The target is a DUF512 domain-containing protein from Chloroflexota, possibly a single domain of it: MPQPRRVTLVTSVMARPVIEQFAEDIRRTERLEVQVLPIVNKFFGEEVTVAGLLCGQDVLAALEESGNLGDLVLLPRVMLDNEGVRFLDDVTVEEFKARLPVRVEFVRNAQETIDAIRSLAAPTREATAPKVTVRIQAR

The starting binder is a nanobody of 114 residues: QVQLVESGGGLVQAEGSLRLSCLVSGDVSRVFSMGWYRQAPGKQREFVARIWYTDIIEYADSVRGRFTISKDNSKKTLYLQMGSLQPEDTAVYYCRLAGRGEYWGQGTQVTVSS

The predicted pose of the binder on its target:
């Protein structure tokens, strides 16, 4: 049997209890491993616990320390600026994704979270693999 | 399968130096971080140093300036050069890889006598 897929849900310390309950629901309904990873904000001090004030460097350090990110890392979209380009400490989304060899998505709500998780279950056809003359006509 | 074998530990006098090695075998294509951790008796395991696959290096504050992490890709070996050793550096030192899995070596003992 293939090994179960694993998703990492990044959260603030304050949101952790709500996210843990949501994770338990996902484990039951989607039949996959879910790791909830709360992040402590070291840039502004540990008393800062809301997701919108988490720095990209703190998130990267926590992800490295967890040791197994699985197949998908989901972060609250509120961590990014209004344009969705960078964290509060100016780490860009591009730089953040380049540091991690796993798929990373930023989500606004429970529905977007479920949609991202379900995209792992759907097999990706070769037409989404970017070879130049791939096969669109045959499909 | 990934396997890690540490070597280079031992007994050394205060202010002395040691170099730890970690020989890596197996498939490391998904590893994003390589590093060293240590655990002193009666304490929790703590971070010492790591290299990201992007070659960014990070040190714990307690060892910055005294320890140097490096790697040799051709020998598949991670190194920790430890200088200016003090008795509080006494611990079992573990090599660690993080990626699609977390992998630990068995550890090598470092003992610093005063």
């Amino acid at each position: 049997m293939p090994q179960p897929r694993r998703v990492t849900l990044v959260t603030s310390v304050m949101a952790r209890p709500v996210i843990e309950q949501f994770a338990e629901d996902i484990r039951r309904t989607e039949r996959l491993e879910v790791q909830v990873l709360p992040i402590v904000n070291k840039f502004f001090g540990e008393e800062v616990t809301v997701a919108g004030l988490l720095c990209g460097q703190d998130v990267l350090a926590a992800l490295e320390e967890s040791g197994n990110l699985g197949d998908l890392v989901l972060l609250p979209r509120v961590m990014l600026d209004n344009e969705g380009v960078r964290f509060l400490d100016d780490v860009t989304v591009e730089e953040f994704k380049a540091r991690l060899p796993v798929r990373v998505e930023f989500v606004r709500n429970a529905q977007e979270t479920i949609d991202a998780i379900r995209s792992l279950a759907a097999p990706t056809r070769e037409a989404t693999a970017p070879k130049v003359t791939v096969r669109i006509q045959a499909r | 399968q990934v396997q890690l074998v540490e070597s280079g530990g031992g007994l050394v006098q205060a202010e002395g130096s040691l170099r730890l090695s970690c020989l890596v075998s197996g498939d490391v294509s998904r590893v994003f971080s390589m590093g060293w951790y240590r655990q002193a008796p009666g304490k929790q395991r703590e971070f010492v140093a790591r290299i990201w696959y992007t070659d960014i290096i990070e040190y714990a504050d307690s060892v910055r300036g005294r320890f140097t992490i490096s790697k040799d890709n051709s020998k598949k070996t991670l190194y920790l050069q430890m200088g200016s050793l003090q008795p509080e550096d006494t611990a079992v030192y573990y090599c660690r890889l993080a990626g699609r899995g977390e992998y630990w070596g068995q550890g090598t003992q470092v003992t610093v006598s005063s």

The site of interest on the target combines helical residues (L60, L63 to S66, A98 and R99) with loops (including Q3 to R5, G67 to D71 and L100 to V102) and the strand residue R6. Numbering is sequential along each chain, with no antibody scheme applied. All structures and binding outcomes here are computed, not measured. Each step is compared with the baseline, the best design so far. The first baseline is the starting nanobody, which has no reliable modelled position on the target.

## Step 1: position 33

The mutation is S to Y at position 33 in CDR1, where the serine has no dependable contacts. The variant's predicted grip on the target loosens. With the large phenol side chain the binder's placement remains uncertain, so contacts cannot explain the loss.

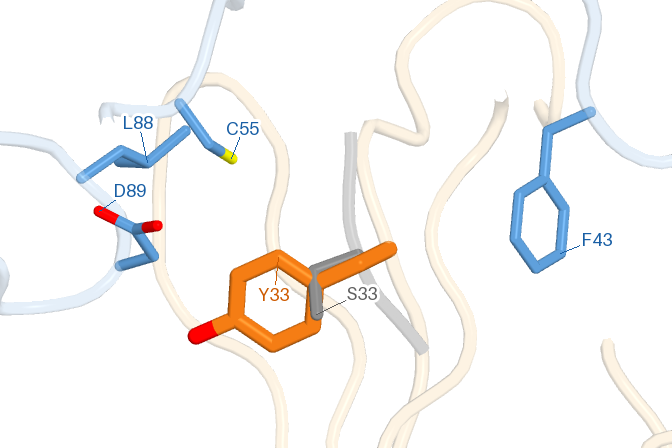
S to Y at position 33 near target F43, C55, L88 and D89, with the old binder overlaid on the new pose (old side chain gray, new orange, target residues blue). Only one of the repeated predictions is pictured each time, with dashes for its possible hydrogen bonds; a bond that most other predictions lack is treated as absent in the text.

## Step 2: position 50

The mutation is R to N at position 50 in CDR2, where the arginine has no established partner. The variant's modelled bond with the target is weaker than the baseline's. Asparagine gives up both reach and positive charge, and no clear pose emerges.

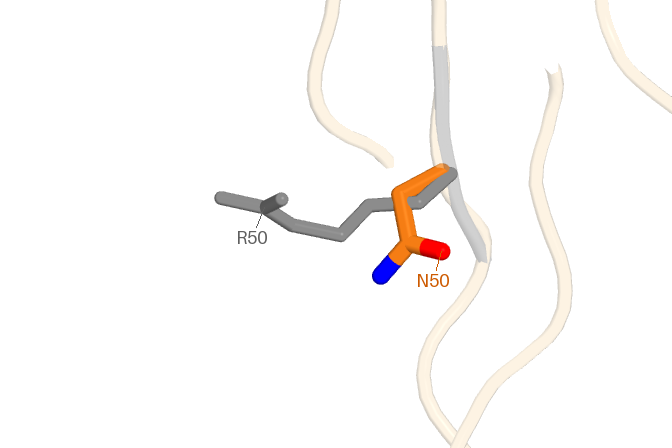
R to N at position 50, with the old binder overlaid on the new pose and no target residue close enough to draw.

## Step 3: position 56

The mutation is I to K at position 56 in CDR2, where the isoleucine's contacts are unknown. It seems to diminish predicted affinity. A flexible cation replaces a branched hydrocarbon, but the complex is too uncertain to show why this matters.

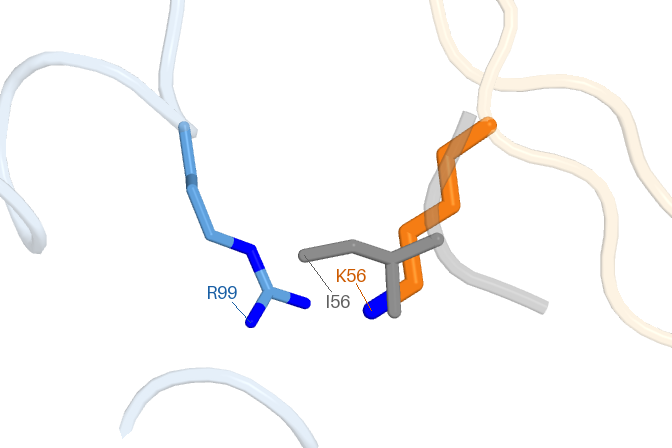
I to K at position 56, with target R99.

## Step 4: position 33

The mutation is S to N at position 33, again replacing a serine with no assigned contacts. If it is introduced, binding is expected to weaken. The binder still finds no definite position. Both replacements tried are larger than serine, which may hint at a preference for a small residue.

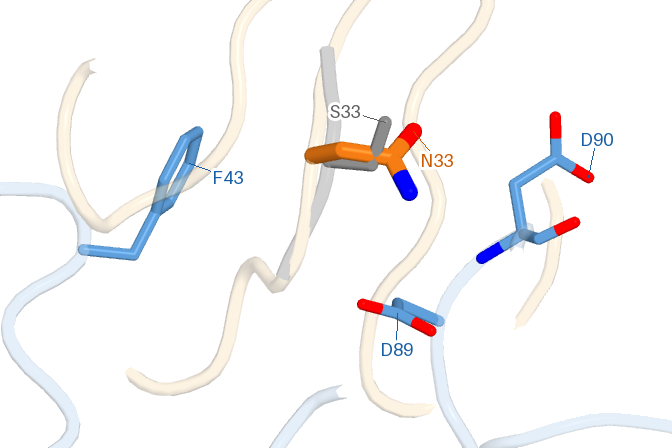
S to N at position 33 near target F43, D89 and D90, with the old binder overlaid on the new pose.

## Step 5: position 102

The mutation is E to D at position 102 in CDR3, where the glutamate has no reliable partner. The computed grip on the target loosens. Aspartate keeps the charge on a side chain one carbon shorter, and no trustworthy contacts account for the difference.

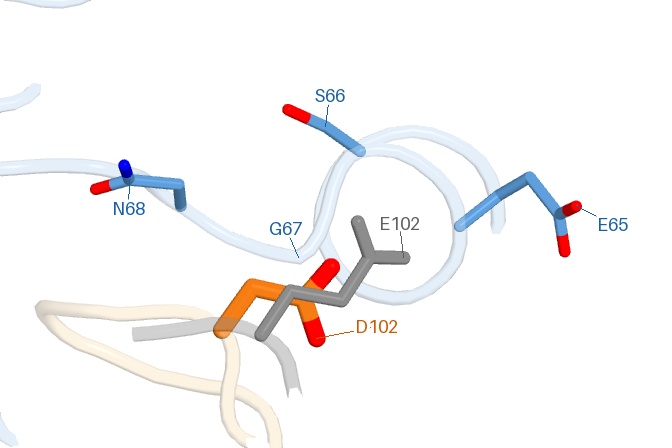
E to D at position 102, with target E65, S66, G67 and N68.

## Step 6: position 96

The mutation is R to E at position 96 in CDR3, where the arginine's contacts are undefined. The predicted bond with the target is weaker than in the baseline. Reversing the charge could be unfavorable near acidic target residues, though the unsettled pose cannot confirm this.

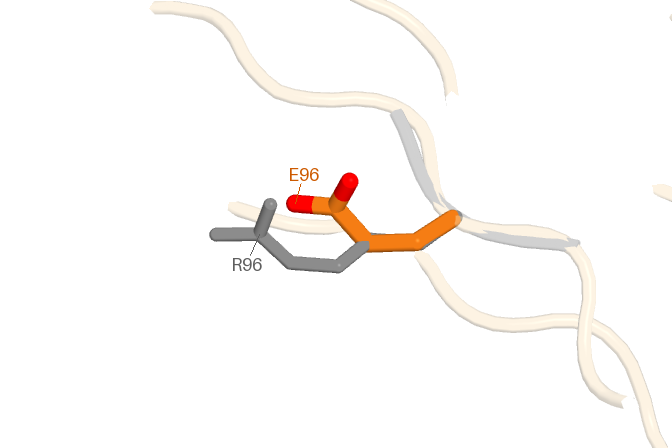
R to E at position 96, with the old binder overlaid on the new pose and no target residue within drawing range.

## Step 7: position 98

The mutation is A to T at position 98 in CDR3, where the alanine has no known contacts. It appears to lower modelled affinity. Threonine adds a branch and a hydroxyl, but the docking stays ambiguous and offers no explanation.

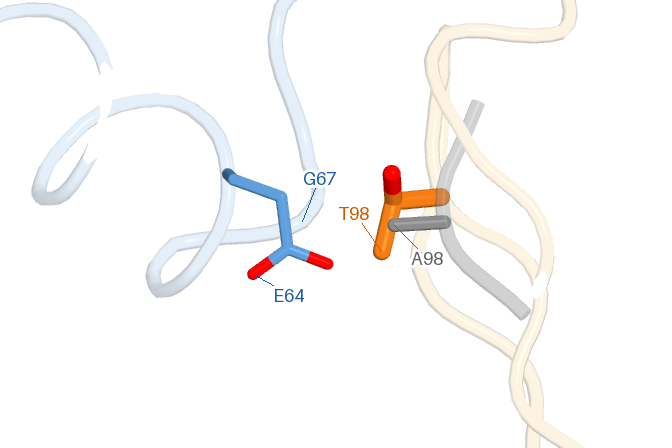
A to T at position 98, with target E64 and G67.

## Step 8: position 52

The mutation is W to D at position 52 in CDR2, where the tryptophan has no dependable partner. With this change, binding is predicted to weaken. No convincing pose appears, and the loss of a broad aromatic surface is only a possible cause.

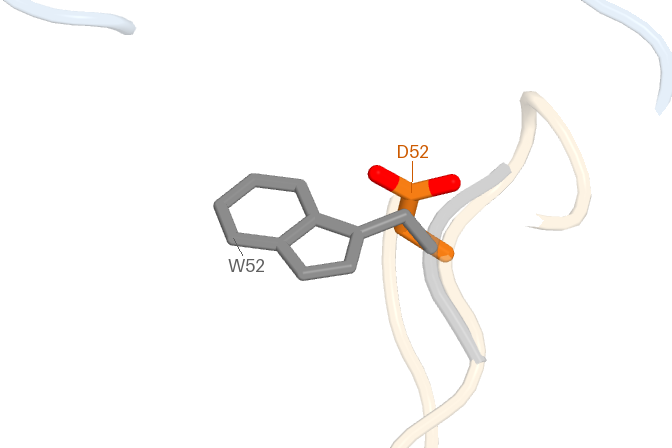
W to D at position 52, with the old binder overlaid on the new pose and no target residue near enough to show.

## Step 9: position 99

The mutation is G to K at position 99 in CDR3, where no contacts can be assigned to the glycine. The variant's modelled grip loosens, and its placement remains unresolved. Glycine permits backbone angles that other residues resist, so lysine may restrict the loop.

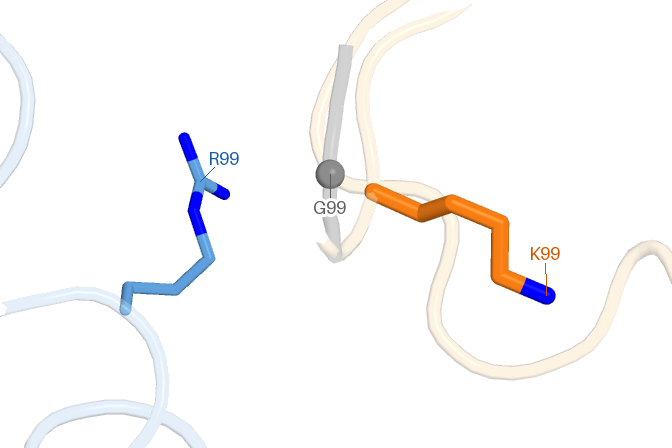
G to K at position 99 near target R99, with the old binder overlaid on the new pose.

## Step 10: position 96

The mutation is R to S at position 96, where the arginine has no established contacts. The computed bond is weaker than in the baseline, again without a credible pose. Since neutral and acidic replacements both lose ground, arginine's charge or length probably matters. The starting nanobody remains the baseline.

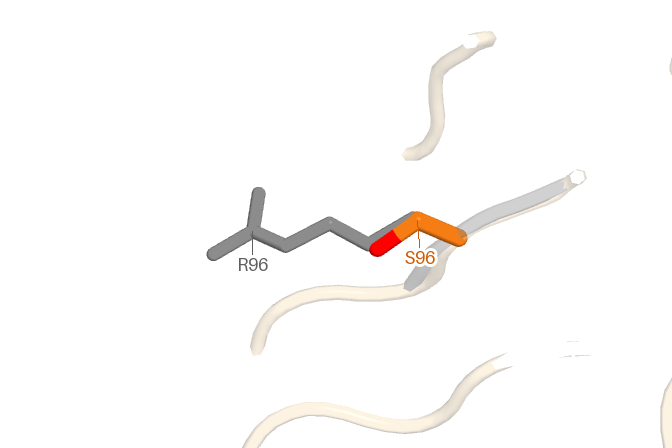
R to S at position 96, with the old binder overlaid on the new pose and no target residue close enough to draw.

## Step 11: position 52

The mutation is W to Y at position 52, replacing a tryptophan with no defined contacts. It seems to enhance predicted affinity greatly, and the variant becomes the baseline. The nanobody now takes a well-defined position, with its Y52 resting against target E64. Given the result with aspartate, the site plausibly suits an aromatic ring more compact than tryptophan's. This one contact does not fully explain so large a gain.

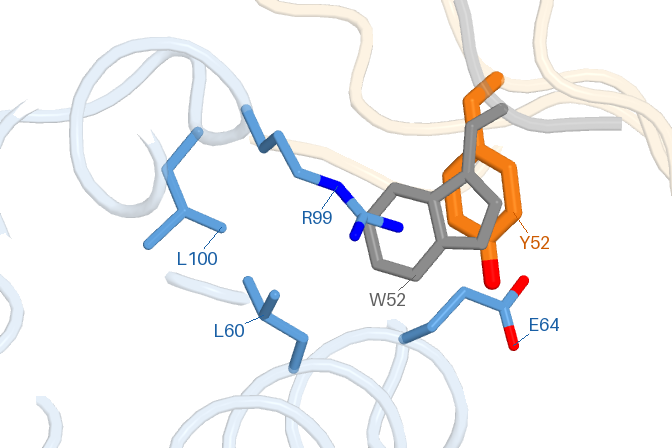
W to Y at position 52, with target L60, E64, R99 and L100.

## Step 12: position 99

The mutation is G to F at position 99, where the glycine's backbone hydrogen bonds to the backbone of target G67 and L69. If it is introduced, binding is expected to weaken sharply. The defined pose is lost. Backbone pairing needs a close approach, which a bulky ring probably obstructs.

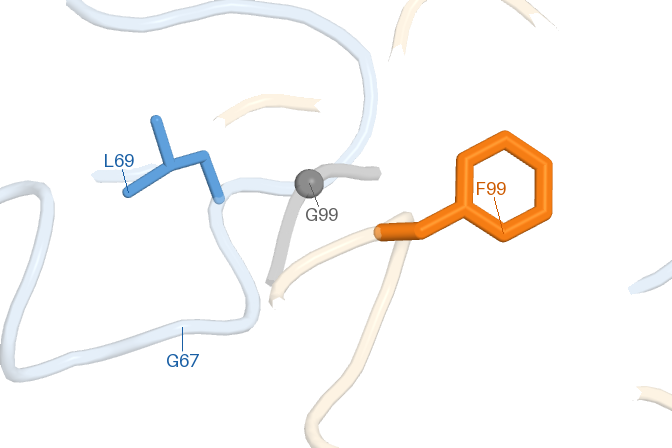
G to F at position 99, with target G67 and L69.

## Step 13: position 99

The mutation is G to Y at position 99, replacing the same glycine paired with target G67 and L69. The predicted grip loosens greatly, and the binder again has no reliable placement. Lysine, phenylalanine and tyrosine all fare worse than glycine, suggesting that the loop needs its flexibility or its lack of a side chain. The baseline keeps G99.

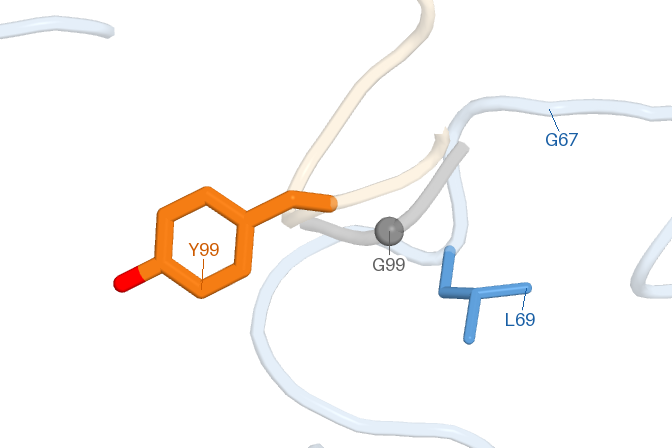
G to Y at position 99 near target G67 and L69, with the variant overlaid on the baseline's pose.

## Step 14: position 53

The mutation is Y to F at position 53 in CDR2. The tyrosine hydrogen bonds to the backbone of target A98 and lies against target R99 and P101. The variant's modelled bond with the target is stronger than the baseline's, so the mutation is carried forward.

Binder F53 loses that hydrogen bond but packs against target R99, L100 and P101. Elsewhere, binder R100 gains a hydrogen bond to the backbone of target P4, and binder E102 pairs backbone to backbone with target G67. Removing the hydroxyl may let the ring settle onto a largely nonpolar patch and allow CDR3 to seat better.

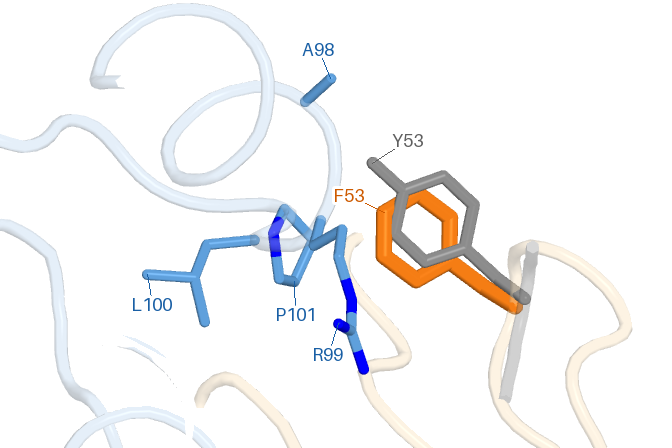
Y to F at position 53, with target A98, R99, L100 and P101.

## Step 15: position 30

The mutation is R to Y at position 30 in CDR1, where the arginine forms a salt bridge with target D71. It seems to enhance predicted affinity and is carried forward. Binder Y30 hydrogen bonds to the backbone of target G70 and packs against target P101 and V102. Covering these nonpolar residues is likely worth more than the lost ion pair, especially as binder R100 pairs with target D71 in this variant.

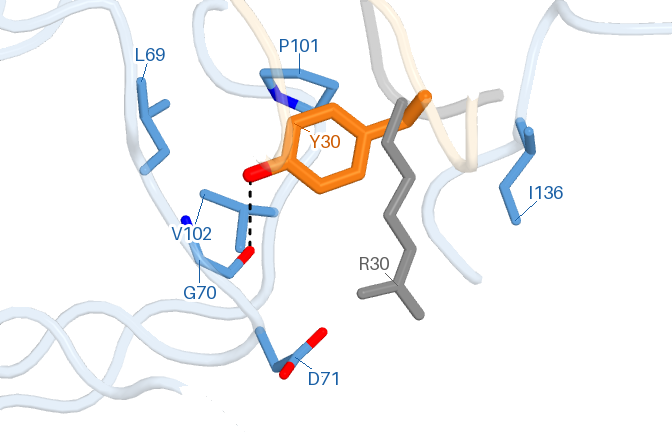
R to Y at position 30, with target L69, G70, D71, P101, V102 and I136.

## What the predictions favor

The best design combines W to Y at position 52, Y to F at position 53 and R to Y at position 30. It has a confidently modelled interface and far stronger predicted binding than the start.

Its sequence is: QVQLVESGGGLVQAEGSLRLSCLVSGDVSYVFSMGWYRQAPGKQREFVARIYFTDIIEYADSVRGRFTISKDNSKKTLYLQMGSLQPEDTAVYYCRLAGRGEYWGQGTQVTVSS

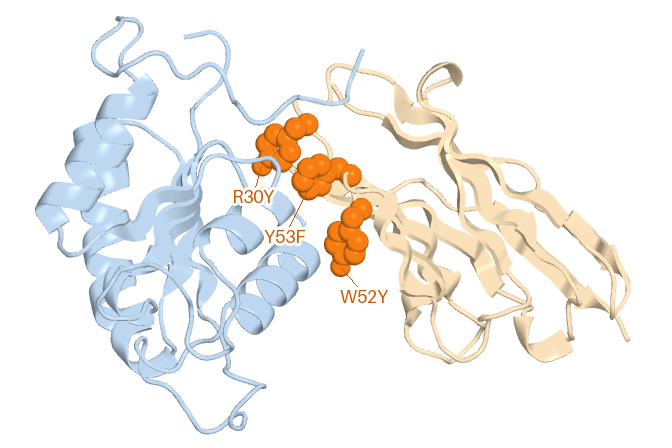
The final complex, with the target pale blue, the binder pale orange and side chains that differ from the start as orange spheres.

The predictions favor aromatic rings over the target's nonpolar patch. Binder Y30 and F53 both meet target P101, while the unmutated F32 covers target L63, E64, L69, L100 and P101. Position 53 does better without a hydroxyl, and position 52 with tyrosine than with tryptophan or aspartate.

The target's acidic residues call for hydrogen bond donors and positive charge. Target E64 forms salt bridges with binder R50 and R96 and a hydrogen bond with binder S33. Binder R100 pairs with target D71 and hydrogen bonds to target Q3, P4 and R6, despite sharing the charge of R6.

The target's G67 to G70 loop suits close backbone pairing, supplied by binder G99, R100 and E102, with the small binder A98 against target G67. The clearest thing to avoid is bulk at binder position 99. The predictions also disfavor enlarging binder S33 or A98, replacing R50 or R96, shortening E102 and placing lysine at position 56, although these mutations are tested only before a reliable pose exists.